Tuning a minibinder against Biomphalaria dermatopontin-like protein

The target is a dermatopontin-like protein from Biomphalaria.

Target sequence: MPTAHVNIFLLGLALVHGYVNEFDRPFSFKCGENKIISHLSSVHDNRFEDRVFDIFCRSVSFTRNCAQSDYVNDFRKPINFVCPSKKFLTGIESYHKNEFEDRRFRFTCCTASESPGGCNTTSYLNEYDSEMTFSLPQGQGIRGLRSSFNRYYHDRRWRLTLCKL

Starting binder sequence: MPELEKEFKRIIDRAKEIAPTIKNEEIRKRIEEFIKRKEEYGKQAKTKEEINYWLIKAKRTLIDAEEVREEENQ

Here is the predicted structure of the unmutated complex.
Amino acid sequence: MPTAHVNIFLLGLALVHGYVNEFDRPFSFKCGENKIISHLSSVHDNRFEDRVFDIFCRSVSFTRNCAQSDYVNDFRKPINFVCPSKKFLTGIESYHKNEFEDRRFRFTCCTASESPGGCNTTSYLNEYDSEMTFSLPQGQGIRGLRSSFNRYYHDRRWRLTLCKL
Amino acid sequence: MPELEKEFKRIIDRAKEIAPTIKNEEIRKRIEEFIKRKEEYGKQAKTKEEINYWLIKAKRTLIDAEEVREEENQ
């Protein structure tokens, strides 16, 4: 359903969740100065075949040398992204195209540690069509994101690479 | 509006013809569920813009069904 002519009658259902986007709509989220992304959650909707995202940041000692990537995926193709130069994730931009029922993403990364440490990759944070919820452990930052698209769910599962600050 | 409604029905009917020929049961069920939902939502559409929105989604389901069948028969 096009959003241009619909006053969302979802206030009683969705409530104020703080999502950064509406279904089908693009978003651009960046943390403020001296912050890194520390929370990422998402809900899929089978009518729109899209997700809304909720994103929070946590303070760190500093951020510097911030840079945004190009879009890292074509529609319906995998994402395998690592912040360059040992930088940490501080921003996400995305847009949806109904023709593909998928999103393209690009990421902003900043230096946020003098001596970043060892890394590990999470398991999948969500099943297809299911809610994703992620909270960053203390002392770590997100350095990478991996995702695959499944055309039988019109959805993505996500894994993150976390490294010590 | 009647022309878009006719095209929407034609696309849905074609997808309904193809989906039962998919051999993999789990994939067939997923595609048939997409067809059912898109038909239901498209029938509720009241404007040209809404019908076109669901027509685009229906065309995607038809493409996906055709691709699965082709892959199974290669």

All structures here are predicted, and each effect on binding is a computed judgment of the modelled interface, not a measurement.

Problem: The binder's Glu67, on helix 3, forms a salt bridge with the target's Arg151. What does E67R do?

Solution: The mutant ranks far worse. Arg67 puts a positive charge beside Arg151, and the binder's Asp64 loses its hydrogen bond to the target's His154. Repulsion between the arginines is the likely cause.

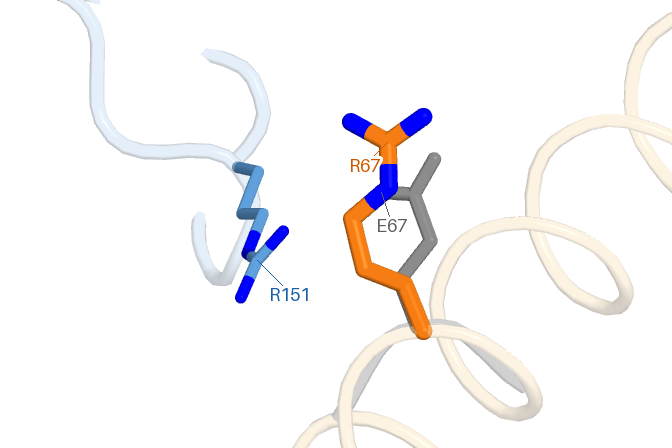
E67R beside the target's Arg151, with the old side chain in gray, the new one in orange and the target in blue. In every panel, a dashed line is a polar contact in that particular model; the text counts only contacts that most of the models share.

Problem: On helix 2, the binder's Phe34 rests against the target's Tyr152, Tyr153 and His154. How does F34Y fare?

Solution: It ranks about the same, and the parent sequence stays. Tyr34 keeps those contacts and hydrogen bonds to the backbone of both target tyrosines. The new bonds may only repay the cost of taking the hydroxyl out of water.

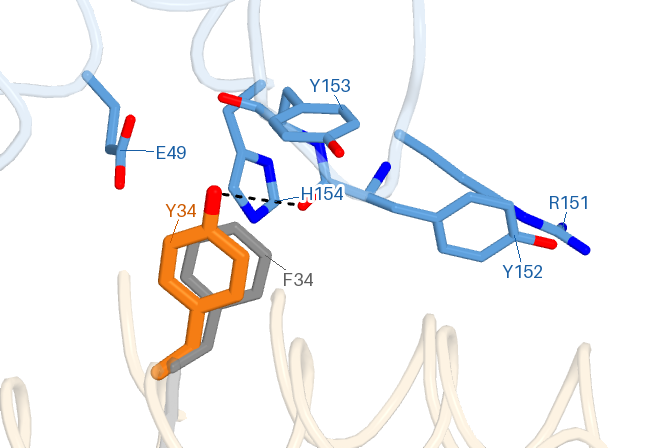
F34Y with the target's Tyr152, Tyr153 and His154.

Problem: The binder's Tyr41, on helix 2, lies against the target's Arg47, while its Glu50, on helix 3, has no lasting contact with the target. What happens with Y41W and E50M together?

Solution: This mutant ranks worse. Trp41 reaches the target's Asn46 as well as Arg47, and Met50 stays out of the interface. The contacts don't explain the drop, and either substitution could be responsible.

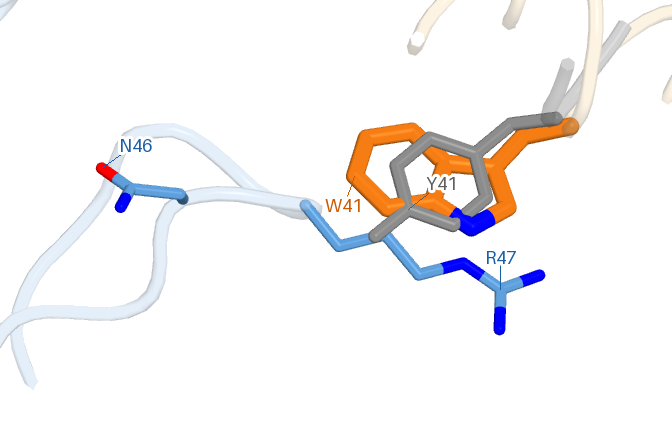
Y41W with the target's Asn46 and Arg47.

Problem: The binder's Trp54, on helix 3, also leans on the target's Arg47. What comes of W54F?

Solution: It ranks better and becomes the parent sequence. Phe54 still meets Arg47. Elsewhere, the binder's Lys57 settles against the target's Glu101, and its Asp64 gains contact with Arg151 while losing the hydrogen bond to His154. The smaller ring may let the helix seat more comfortably.

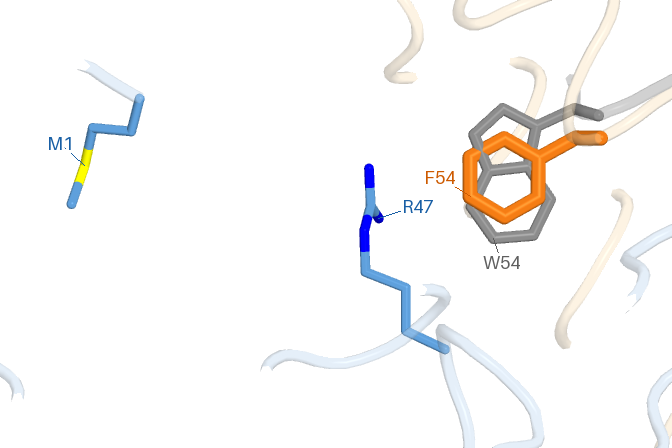
W54F with the target's Arg47 and Met1.

Problem: The binder's Phe34 still sits against the target's Tyr152, Tyr153 and His154. What is the effect of F34D?

Solution: The ranking is better, so F34D is carried forward. Asp34 leaves the tyrosines but touches His154 and hydrogen bonds to it, despite the like charge of the target's Glu49 nearby. The binder's Arg37 gains a salt bridge with Glu49, while its Arg30 loses a hydrogen bond to the Tyr152 backbone. A short polar partner for His154 seems to suit this spot more than either ring does.

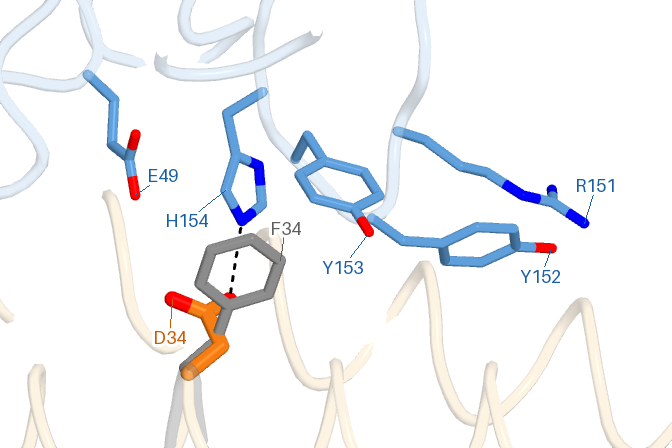
F34D with the target's Glu49, Tyr152, Tyr153 and His154.

Problem: The binder's Phe54 lies against the target's positively charged Arg47. How does F54D compare?

Solution: It ranks worse. Asp54 does form a salt bridge with Arg47, but the binder's Lys57 fits less closely against the target's Glu101, and its Asp64 ends up near that same negative charge. A ring against the arginine is probably worth more here than an ion pair.

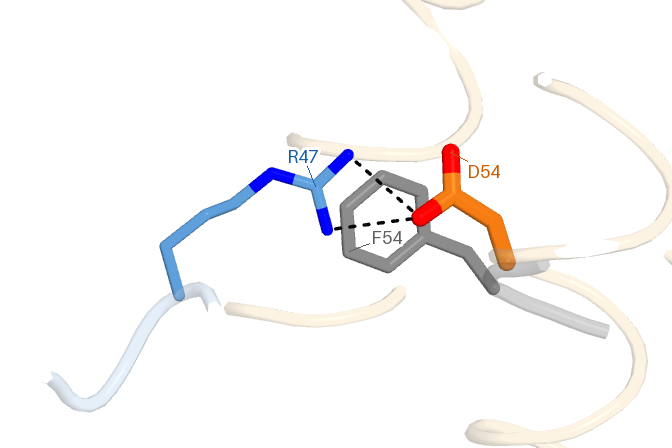
F54D with the target's Arg47.

Problem: The binder's Tyr53, on helix 3, hydrogen bonds to the target's Asp24, nestles against Asp24 and Asn98, and bonds to Asn98 through its backbone. What does Y53R do?

Solution: This one ranks far worse. Arg53 keeps the backbone bond, makes a salt bridge with Asp24 and touches the target's Phe48, but it no longer lies snugly against Asp24 and Asn98. A flexible charged chain apparently cannot replace the ring's fit.

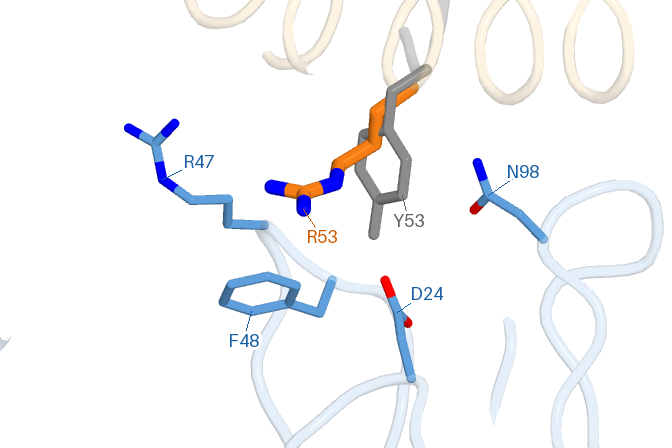
Y53R with the target's Asp24, Phe48 and Asn98.

Problem: The binder's Glu67 is paired with the target's Arg151. Where does E67D land?

Solution: It ranks level with the parent sequence and is not kept. The shorter Asp67 hardly reaches Arg151. The salt bridge therefore looks dispensable, which suggests that E67R suffered mainly from adding a positive charge.

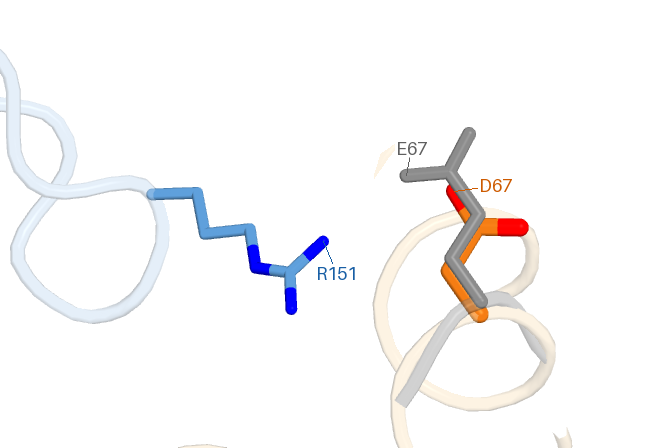
E67D with the target's Arg151.

Problem: The binder's Ile27, on helix 2, touches the target's Tyr152, and its Ile56, on helix 3, fits against Asn98 and Glu99. What follows from I27V with I56L?

Solution: Together they rank worse. Val27 still touches Tyr152, whereas Leu56 leaves Glu99 and only grazes Asn98. The poorer fit at 56 is a plausible cause, though this mutant cannot separate the two substitutions.

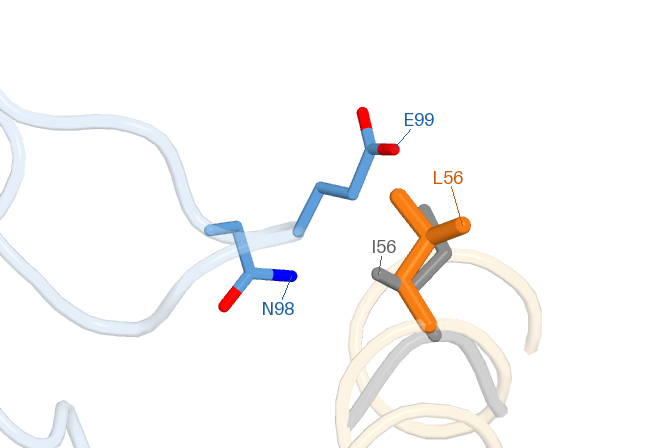
I56L with the target's Asn98 and Glu99.

Problem: On helix 2, the binder's Glu26 just brushes the target's Tyr153, while its Arg37 lies along Asn46 and forms a salt bridge with Glu49. How do E26R and R37Y fare together?

Solution: The pair ranks far worse. Arg26 finds no stable partner, and Tyr37 loses the salt bridge and most of the contact with Asn46. Removing the positive charge may leave the binder's Asp34 and the target's Glu49 repelling each other, but E26R could contribute too.

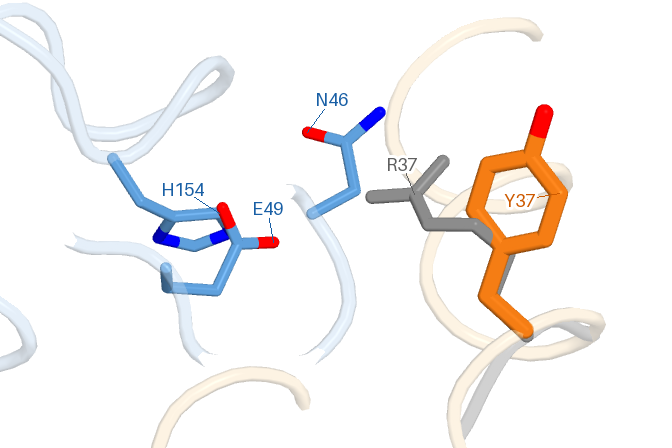
R37Y with the target's Asn46, Glu49 and His154.

Problem: The binder's Arg30, on helix 2, makes a salt bridge with the target's Asp129 and lies across Tyr152 and Tyr153. What about R30K?

Solution: The ranking is essentially unchanged, and the parent sequence stands. Lys30 keeps only the contact with Tyr153, so the bridge to Asp129 appears to add little.

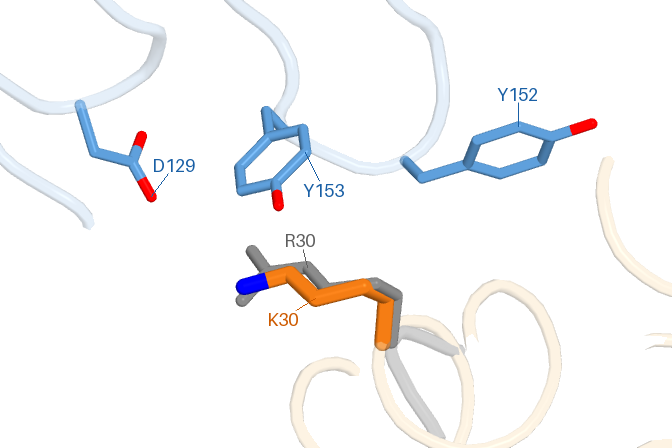
R30K with the target's Asp129, Tyr152 and Tyr153.

Problem: The binder's Tyr53 engages the target's Asp24 and Asn98. What happens with Y53N?

Solution: The mutant ranks far worse. Asn53 retains just the backbone hydrogen bond to Asn98, which does not depend on the side chain. As with Y53R, the likely loss is the tyrosine's combination of a broad ring and a well-placed hydroxyl.

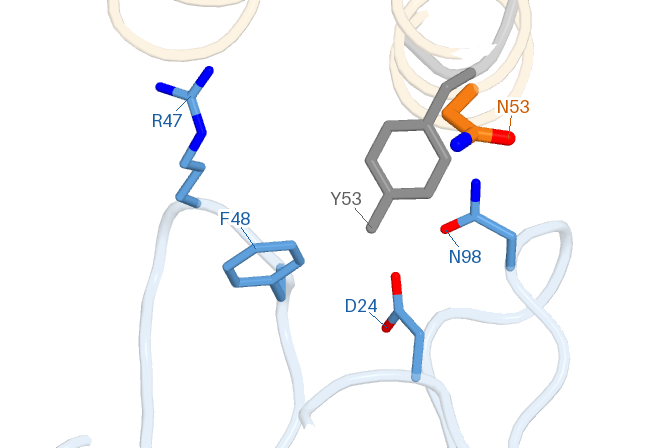
Y53N with the target's Asp24 and Asn98.

Problem: The binder's Ile56 sits against the target's Asn98 and Glu99. How does I56F do?

Solution: It ranks worse. Phe56 touches Glu99 but loses Asn98. Leucine also drew away from Asn98, so isoleucine's branched shape seems to matter more than hydrophobic bulk.

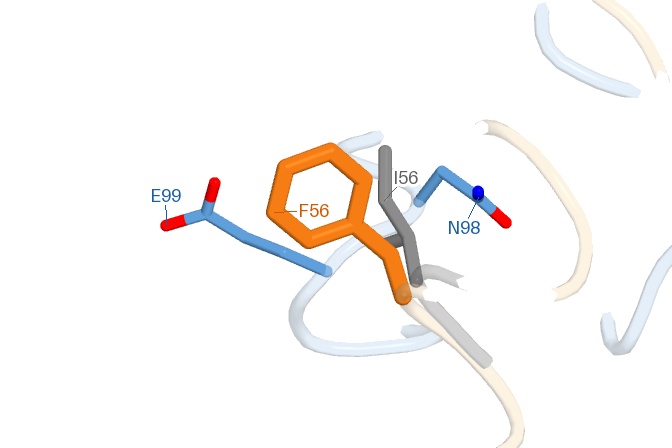
I56F with the target's Asn98 and Glu99.

Problem: The binder's Arg60, on helix 3, lies against the target's Arg76 despite their like charges, and hydrogen bonds to the backbone of Glu99. What does R60W bring?

Solution: The result ranks far worse. Trp60 keeps the backbone bond and contacts Arg76, Glu99 and Phe100. On helix 2, however, the binder's Asp34 lets go of the target's His154, and its Arg37 loses the bridge to Glu49. The bulky ring may shift the whole binder, so that a local gain costs contacts elsewhere.

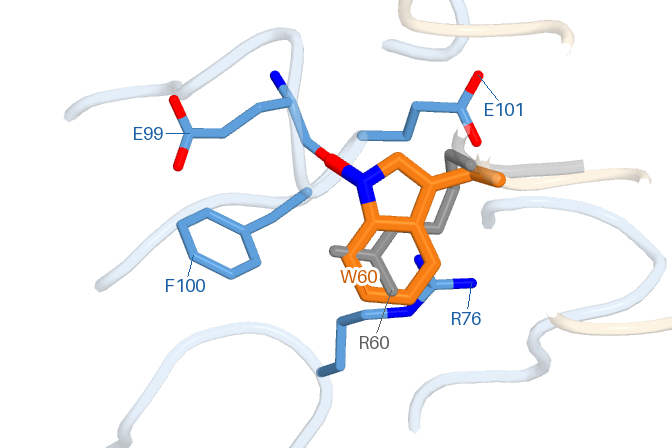
R60W with the target's Arg76, Glu99 and Phe100.

Problem: The binder's Pro20, on helix 1, makes no regular contact with the target, and its Arg30 engages the target's Asp129, Tyr152 and Tyr153. What is the effect of P20K with R30L?

Solution: This mutant ranks better and becomes the parent sequence. Lys20 stays off the target. Leu30 gives up the salt bridge but lies against both tyrosines, and the binder's Tyr41 now also reaches the target's Asn46. Leucine may suit the aromatic patch, and replacing proline may steady helix 1, but neither substitution is tested alone.

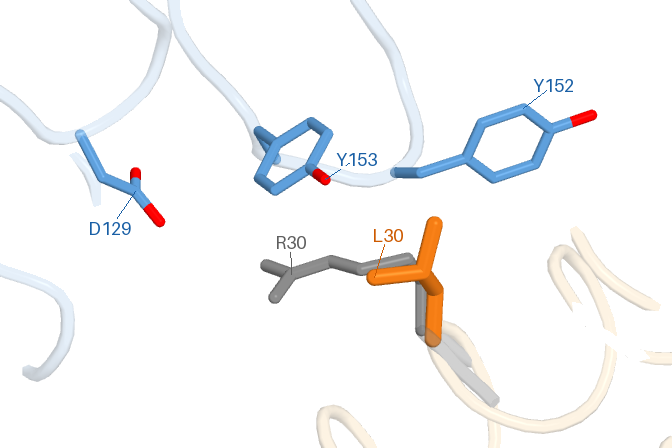
R30L with the target's Asp129, Tyr152 and Tyr153.

Problem: The binder's Tyr41 rests on the target's Asn46 and Arg47, and its Arg60 contacts Arg76, Phe100 and the Glu99 backbone. How do Y41S and R60A fare together?

Solution: They rank far worse. Ser41 offers only a hydrogen bond to Arg47, and Ala60 scarcely reaches Arg76, Glu99 or Glu101. Shrinking both side chains probably leaves gaps in the interface, though the share of each is unknown.

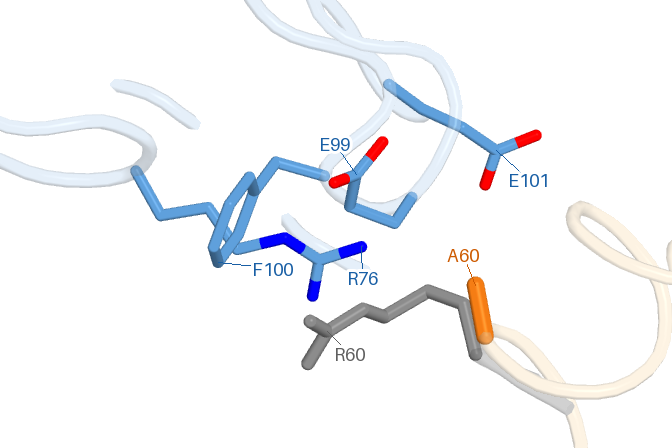
R60A with the target's Arg76, Glu99, Phe100 and Glu101.

Problem: The binder's Asp34 touches and hydrogen bonds to the target's His154, while its Asp64, on helix 3, forms a salt bridge with Arg76 and contacts Arg151. What do D34S and D64S do?

Solution: The mutant ranks far worse. Ser34 still hydrogen bonds to His154 and Ser64 does so to Arg76, but the salt bridge and the close fit to His154 and Arg151 are gone. Neutral hydrogen bonds seem a poor replacement for a carboxylate at one or both positions.

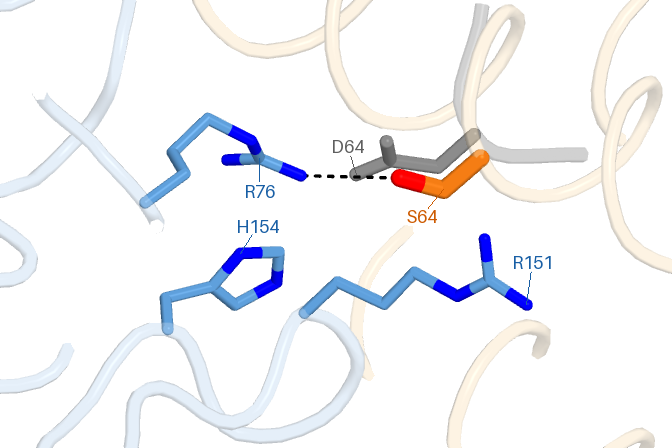
D64S with the target's Arg76, Arg151 and His154.

The best design carries P20K, R30L, F34D and W54F. It ranks far better than the starting binder, and its interface is predicted with confidence.

Final binder sequence: MPELEKEFKRIIDRAKEIAKTIKNEEIRKLIEEDIKRKEEYGKQAKTKEEINYFLIKAKRTLIDAEEVREEENQ

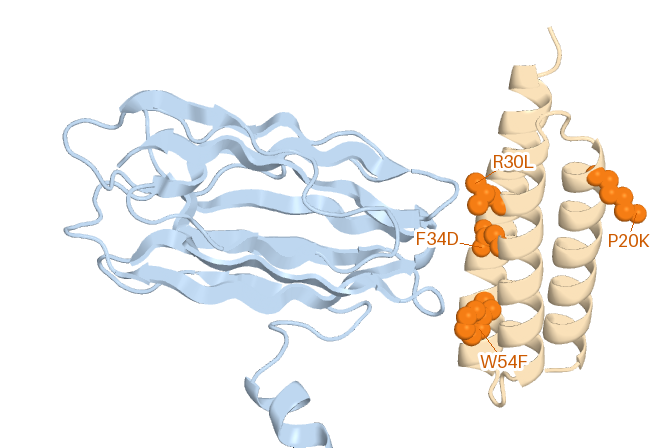
The final complex, with the target in pale blue, the binder in pale orange and the side chains that differ from the start as orange spheres.

The predictions favor a binder that meets this target with helices 2 and 3. On helix 3, they favor Tyr53 against the target's Asp24 and Asn98, Phe54 against Arg47, and Ile56 against Asn98 and Glu99. The binder's Arg60 appears to provide a long, slender reach to the target's Arg76 and the Glu99 backbone. Acidic side chains at binder positions 64, 67 and 71 face the target's Arg76 and Arg151, and either glutamate or aspartate serves at 67. The binder's Lys38 and Lys57 pair with the target's Glu101, though neither is varied here.

On helix 2, the predictions favor Asp34 for the target's His154. Paired substitutions give less certain support for Leu30 against the target's Tyr152 and Tyr153, Arg37 opposite Glu49, and Tyr41 against Asn46 and Arg47.

The changes to avoid, by these predictions, are a positive charge at binder position 67, a large ring at 56 or 60, and trading the ring at 53 or 54 for a salt bridge. A new contact helps little when it costs the modelled fit of the residues around it.